# Side-chain changes in a nanobody designed against a BLUF domain-containing protein

The target was a BLUF domain-containing protein from *Leeuwenhoekiella* sp.

Target sequence: MEVLHTICYISKANPSLSEDEIQLLFEQVNQCNQVLGITGFLTYSFGRFFQVLEGNPKHILPLFENKIKEDQRHTEIFEVYNRSTPHQVFLKYNSKFKVVTQKEELQNIEKYLLAHRAAENSEKISRLLKPFLFFD

Starting nanobody, numbered sequentially rather than by an antibody scheme: EVQLVESGGGLVQAGGSLRLSCAASGSDSIILEMGWYRQAPGKQRVVVASIILGGITWYSNSVKGRFTISRDNAKNTVYLQMNSLKPEDTAVYYCWLFLLDVKSYWGQGTQVTVSS

Structure prediction before any mutation:
């Protein structure tokens, strides 16, 4: 029986986006994902978005397919992971969806994922998170 | 079934104003986000402005300071007040809705033409 779904993607931010436009986008995404009961995080560095969405497949799948993939504020969307997940990786770490801008918090997420690396999604997510720890 | 009725488009001289509206009916679900996209001839459809249920707005830099988005939740209606219009604002403007049940809907589009 499937309870949760996880999507992790990296994408290229539209280079025309200003810092103000990105900040307002983050505020909108944060509030909408919290209303939808989605956990996970969104971060941005070196012109790329990295997002993890965990929650109800009835919300996660159409949100990704119909809103996220169609948003022209980013391109080159690479799906790191997109499958049902019987284990709640991020719900126990963070009870709400969060925009992460501080490197220290990203390091804490990496440590958490490494402690749970036996789960397939944790290892893939931690590997792709590393550039966001080192680049601005 | 959700129905979108767009209005307020037309022809206007540069420097003028228009107010677009889009009323949604037939939805049992709360509308999380409402917005306006535009498509100029030969171009991709791009987001102009959006507003979520909590009131946080987003504006493209090309319209920031000139356009104002607002929503009336009791009427399920989104508005776009367009001031100081320029010829480069000429496009078909599309209403877009995103609902709590994670469904999205597009209007049929309304033409805005700004003459010099």
């Amino acid at each position: 029986m499937e309870v949760l779904h996880t999507i992790c993607y990296i994408s290229k931010a539209n280079p025309s986006l200003s810092e103000d436009e990105i900040q307002l986008l983050f505020e909108q995404v944060n509030q909408c994902n919290q209303v939808l009961g989605i956990t996970g995080f969104l971060t941005y560095s070196f012109g790329r978005f990295f997002q993890v969405l965990e929650g109800n497949p009835k919300h996660i799948l159409p949100l990704f397919e119909n809103k996220i993939k169609e948003d022209q504020r980013h391109t080159e969307i690479f799906e790191v992971y997109n499958r049902s997940t019987p284990h709640q990786v991020f719900l126990k770490y963070n009870s709400k969806f969060k925009v992460v801008t501080q490197k220290e918090e990203l390091q804490n997420i990496e440590k958490y994922l490494l402690a749970h690396r036996a789960a397939e999604n944790s290892e893939k997510i931690s590997r792709l998170l590393k550039p966001f720890l080192f680049f601005d | 079934e959700v129905q979108l009725v767009e209005s307020g488009g037309g022809l206007v001289q540069a420097g003028g104003s228009l107010r677009l509206s889009c009323a949604a009916s037939g939805s049992d679900s709360i509308i999380l986000e409402m917005g306006w996209y535009r498509q100029a001839p030969g171009k991709q459809r791009v987001v102009v402005a959006s507003i979520i249920l909590g009131g946080i707005t987003w504006y493209s830099n090309s319209v920031k300071g000139r356009f104002t988005i607002s929503r009336d939740n009791a009427k399920n209606t989104v508005y776009l007040q367009m001031n100081s219009l320029k010829p480069e604002d000429t496009a078909v403007y599309y209403c877009w809705l995103f609902l709590l049940d994670v469904k999205s809907y597009w209007g049929q589009g309304t033409q805005v033409t700004v003459s010099s």

All structures and outcomes below were computed from models of the interface, and none was measured.

## Loop edges and the target helices

Step 1 made D28I+D101S, replacing binder aspartates in CDR1 and CDR3 that had no consistent contact with the target. Carrying these changes, the predicted complex appeared more stable than the starting one, and the variant became the baseline. Neither new residue engaged the target steadily, so the contacts did not explain the gain.

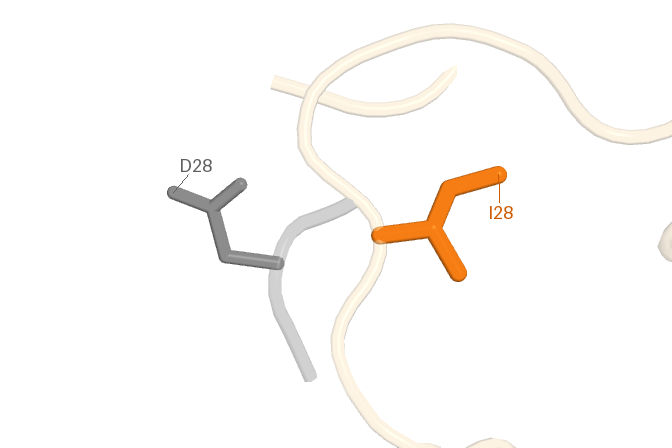
Binder change D28I, with the old side chain gray and the new one orange; target residues, blue in close-ups, are too distant to be drawn here. Dashes in these pictures mark polar contacts in a single prediction; the discussion ignores those that don't recur across predictions.

Step 2 made W58Y+V102A. W58 in CDR2 had hydrogen-bonded to the backbone of target E21 and rested against E21, L24, L25 and R73, while V102 in CDR3 had met target H59, P62 and L63. The variant was classed by prediction as strongly affinity-reducing and was discarded. It could not be placed reliably on the target. Both changes shrank a side chain and may have left hydrophobic surface uncovered.

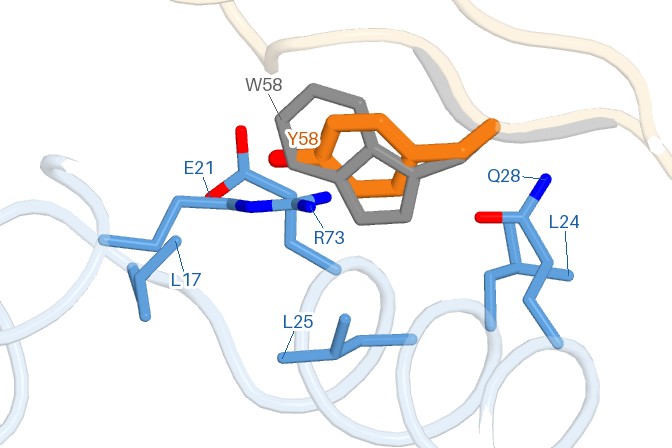
W58Y laid onto the baseline pose, with target L17, E21, L24, L25, Q28 and R73.

## CDR2 and its neighbours around target Q28 and Q31

Step 3 made I52T+T57A in CDR2. I52 had lain against target Q28, Q31 and C32, whereas T57 had only grazed target L24 and Q28. For the binder in complex with the target, this was a predicted affinity-enhancing pair, and it entered the baseline. T52 stayed against target Q28 and C32 and hydrogen-bonded to Q31, as did the backbone of binder G54. Threonine plausibly suited these glutamines by offering a hydroxyl while keeping a branched shape, although its effect was not separated from that of T57A.

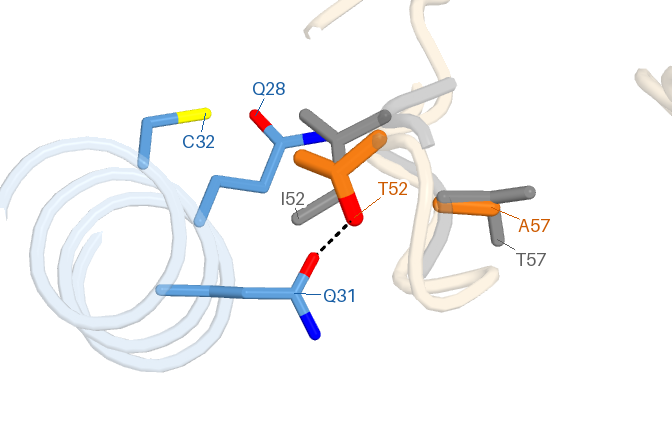
I52T+T57A, with target Q28, Q31 and C32.

Step 4 made L53A+I56F in CDR2. L53 had brushed target Q31, and I56 had leaned on target E27, Q28 and Q31, with a backbone hydrogen bond to Q28. The pair seemed to diminish predicted affinity and was not kept. A53 remained marginal, while F56 preserved the hydrogen bond but no longer packed against target Q28. A flat ring may have fitted this helix surface less closely than a branched aliphatic chain.

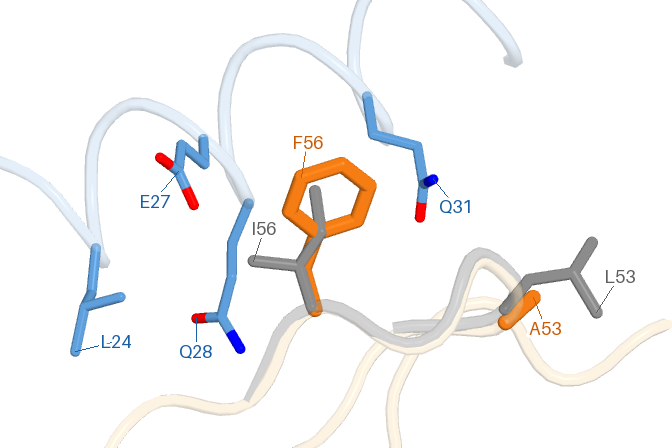
L53A+I56F, with target L24, E27, Q28 and Q31.

Step 5 made E33W+G54V. E33 in CDR1 had formed a salt bridge with target K67, and G54 in CDR2 had bonded through its backbone to target Q31. The prediction was that, if these changes were introduced, binding would weaken greatly, so the baseline stood. No dependable bound arrangement emerged. Tryptophan could not replace the charge pairing, and valine may have disfavored a backbone shape open to glycine; either could have been responsible.

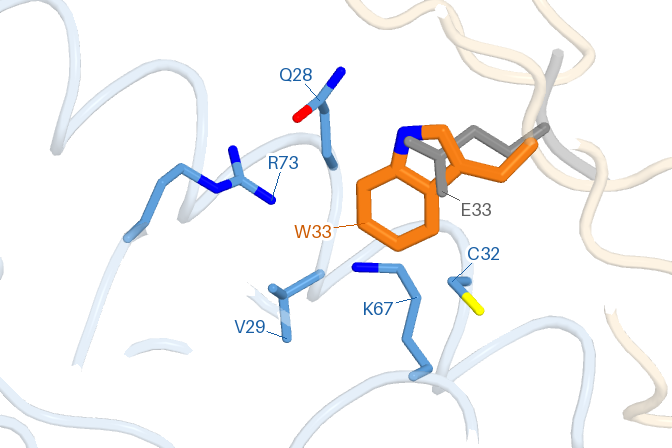
E33W, with target Q28, V29, C32, K67 and R73.

Step 6 made S50G+V102I. S50 in CDR2 had hydrogen-bonded to target Q28 through both side chain and backbone, and V102 had sat against target H59, P62 and L63. Under these changes, modelled binding was far worse, and they were dropped. The binder's position was too uncertain for contacts to be assigned. Loss of the serine hydroxyl, crowding by the longer isoleucine, or both could account for the result.

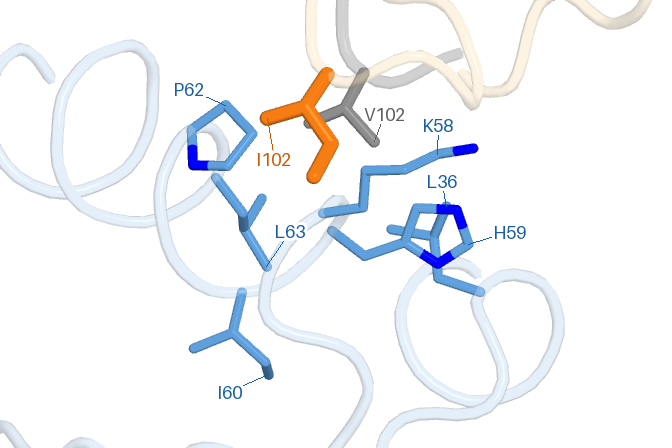
V102I laid onto the baseline pose, with target L36, K58, H59, I60, P62 and L63.

Step 7 made S50A+F98S, altering the same partner of target Q28 along with a CDR3 ring that had covered target L63 and K67. With this pair, the predicted complex appeared much less stable than the baseline, which was retained. The model again settled on no trustworthy placement. A hydrogen-bonding hydroxyl and a broad nonpolar surface were removed together, and either loss may have mattered.

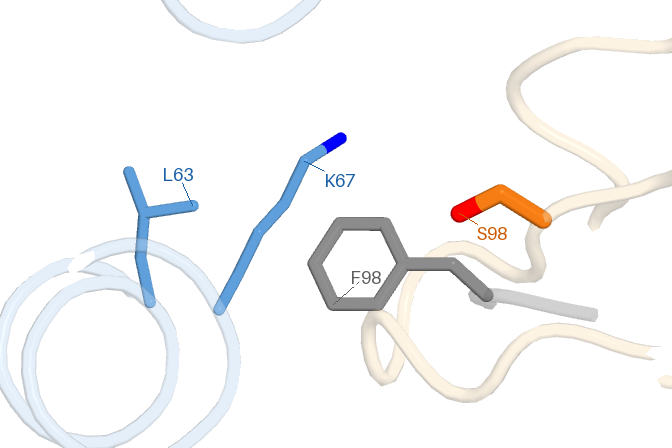
F98S, with target L63 and K67.

## CDR2 packing and the edge of CDR3

Step 8 made A57T+W58F, restoring the original residue at position 57. A57 had skimmed target L24 and Q28, while W58 had spanned target E21, L24, L25 and R73. The computed classification was affinity-reducing, and the variant was set aside. T57 stayed peripheral, but F58 lost the hydrogen bond to target E21 and the packing against L24 and L25. Phenylalanine lacks the NH donor and breadth of an indole, a likely contributor, though the reversion may also have counted.

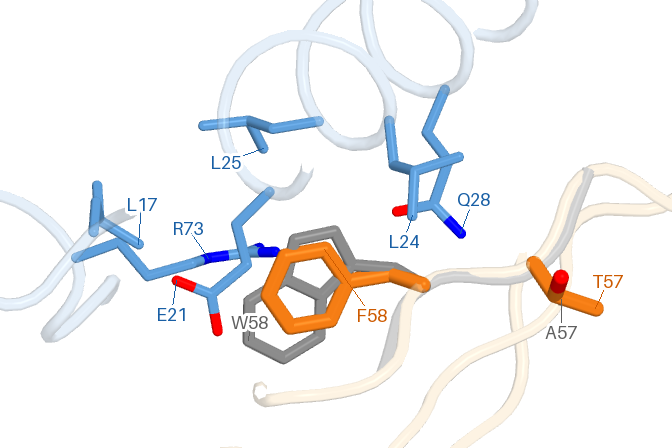
A57T+W58F, with target L17, E21, L24, L25, Q28 and R73.

Step 9 made T52S+L100G. T52 had packed against target Q28 and C32 and bonded to Q31, while L100 in CDR3 had lightly touched target V35, L36 and H59. For the bound nanobody, this was predicted to be a strongly affinity-reducing variant, and it was not adopted. S52 kept the hydrogen bond but lost the packing, and G100 only grazed target H59 and P62. Binder V102 lost its hold on target H59, P62 and L63, although binder E33 gained packing against target K67 and binder V47 a backbone hydrogen bond to target Q72. The threonine methyl may have filled useful space, and glycine may have loosened CDR3.

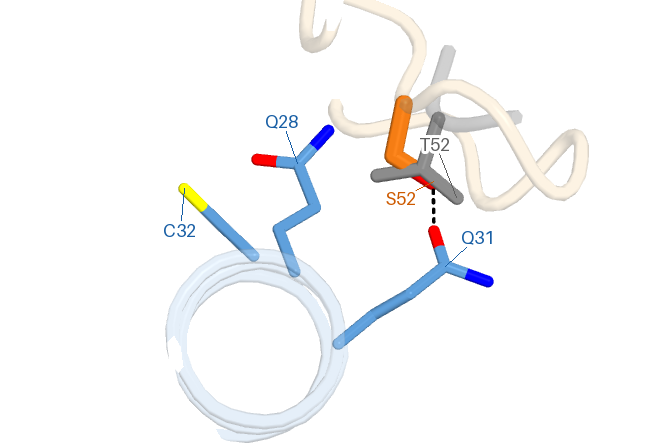
T52S, with target Q28, Q31 and C32.

Step 10 made A57I+L100E. A57 had made only glancing contact with target L24 and Q28, as had L100 with target V35, L36 and H59. The pair seemed to enhance predicted affinity and was carried into the baseline. Both new side chains remained marginal, but binder F98 and V102 now also packed against target L36. The gain may therefore have come indirectly, through a small resettling of CDR3, and could not be assigned to either change alone.

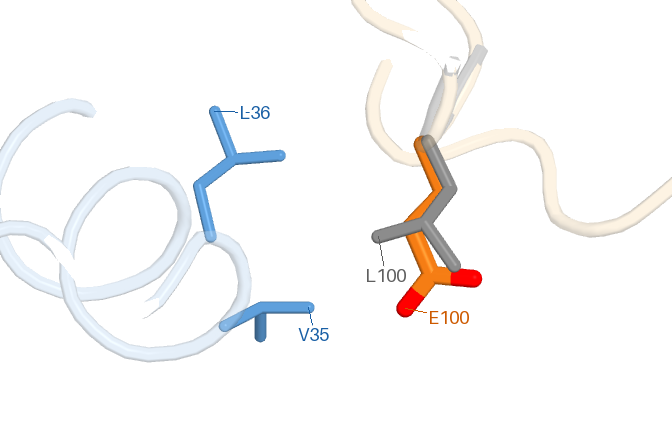
L100E, with target V35 and L36.

## Contacts across CDR1, CDR2 and CDR3

Step 11 made L32N+S50Q. Binder L32 in CDR1 had rested on target V35 and L36, and S50 had hydrogen-bonded to target Q28. If both changes were introduced, binding was expected to weaken sharply, and the baseline was kept. N32 scarcely reached target V35. Q50 bonded to target Q28 and R73, but the backbone bonds from binder positions 50 and 56 to Q28 disappeared. A polar amide probably suited the nonpolar patch poorly, and the longer glutamine may have displaced CDR2.

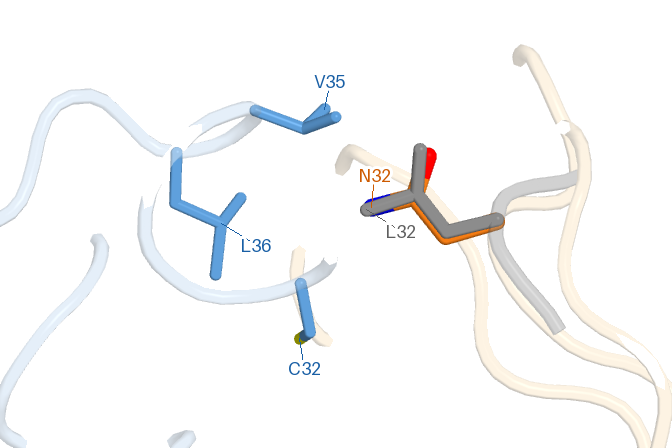
Binder change L32N, with target C32, V35 and L36.

Step 12 made L32I+W58F, altering the leucine on target V35 and L36 and the tryptophan on target E21, L24, L25 and R73. Under this pair, computed binding was worse, and neither change was retained. I32 kept its position's contacts and added target C32, whereas F58 lost target L25 and the hydrogen bond to E21. W58F had now accompanied a decline with different partners, which suggested, without isolating it, that the indole mattered.

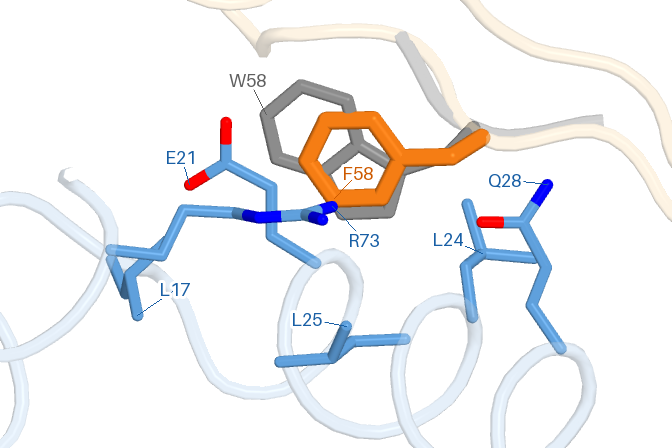
W58F, with target L17, E21, L24, L25, Q28 and R73.

Step 13 made L53I+I57L. L53 had brushed target Q31, and I57 had skimmed target L24 and Q28. Carrying these changes, the modelled complex appeared about as stable as the baseline, which stayed in place. The same faint contacts persisted, consistent with an exchange of similar side chains at the rim of the interface.

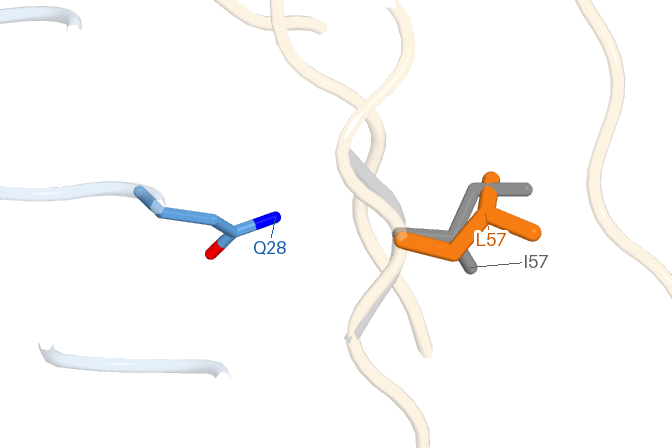
I57L, with target Q28.

Step 14 made E33I+V102I. E33 had paired with target K67, and V102 had nestled among target L36, H59, P62 and L63. The variant's predicted classification was strongly affinity-reducing, and it was discarded. No reliable binding geometry was obtained. Each position had already figured in a large decline, so the lost salt bridge and an overfilled valine site were both plausible causes.

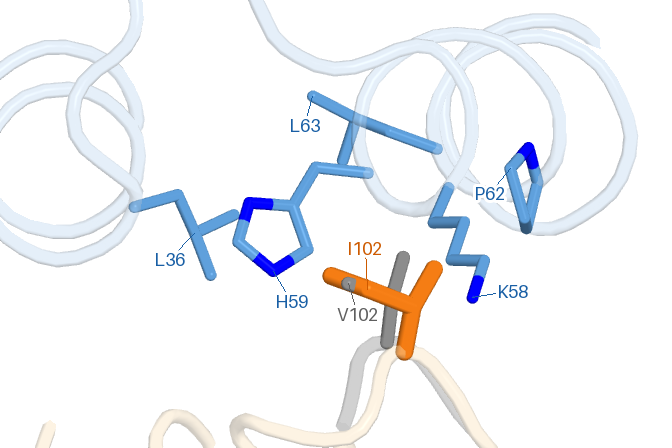
V102I, with target L36, K58, H59, P62 and L63.

Step 15 made L53Y+W58T. L53 had lain at the fringe of target Q31, while W58 had bonded to target E21 and covered L24, L25 and R73 as well. For the binder in complex with the target, this was a severely affinity-reducing pair by prediction, and the baseline was unchanged. The variant could not be positioned with confidence. Loss of the large ring was a likely cause, in line with the other replacements of W58, although the tyrosine may have contributed.

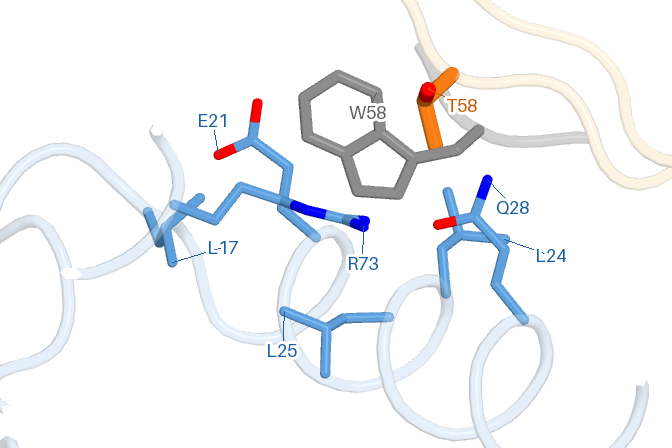
W58T, with target L17, E21, L24, L25, Q28 and R73.

## The interface as a whole

The best design was the baseline from step 10, carrying D28I+I52T+T57I+L100E+D101S relative to the start. It was predicted to bind far better than the starting nanobody, with moderate confidence in the modelled interface.

Final sequence: EVQLVESGGGLVQAGGSLRLSCAASGSISIILEMGWYRQAPGKQRVVVASITLGGIIWYSNSVKGRFTISRDNAKNTVYLQMNSLKPEDTAVYYCWLFLESVKSYWGQGTQVTVSS

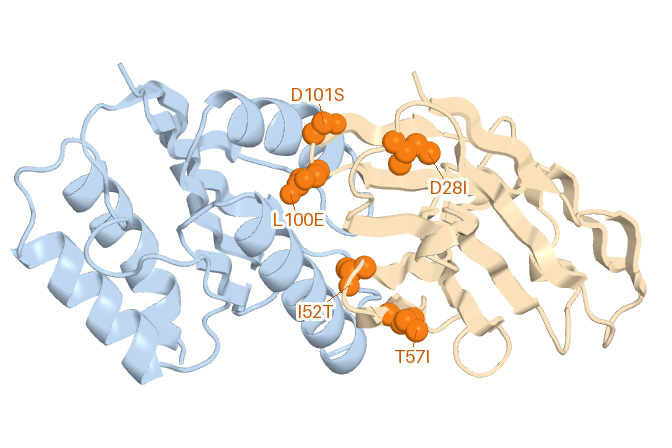
The final complex, with the target pale blue, the binder pale orange and side chains that differ from the start as orange spheres.

Along the target helix running from E21 to L36, the predictions favored a binder with tryptophan at 58, combining broad packing with a hydrogen bond to target E21. Around target Q28 and Q31, they favored small hydroxyl-bearing residues, serine at 50 and threonine at 52, together with glycine at 54 and isoleucine at 56, whose backbones supplied further hydrogen bonds. Target V35 and L36 were matched by an aliphatic residue at binder position 32.

On the target helix bearing H59 to K67, the favored binder residues were glutamate at 33 for the salt bridge, phenylalanine at 98 and a compact valine at 102. Other contacts went untested: binder W96 with target K67, binder V47 with target R73, and binder N61 with target S18 and E21.

The predictions disfavored variants that shrank binder positions 58 or 98, removed the charge at 33, replaced S50 or G54, resized V102, or placed an amide at 32, a ring at 56, or serine at 52 alongside glycine at 100. Because every change was tested in a pair, these preferences remain inferences. The predicted gains came from steps that left the main contacts intact while adding a polar partner for target Q31 or varying the peripheral binder positions 28, 57, 100 and 101.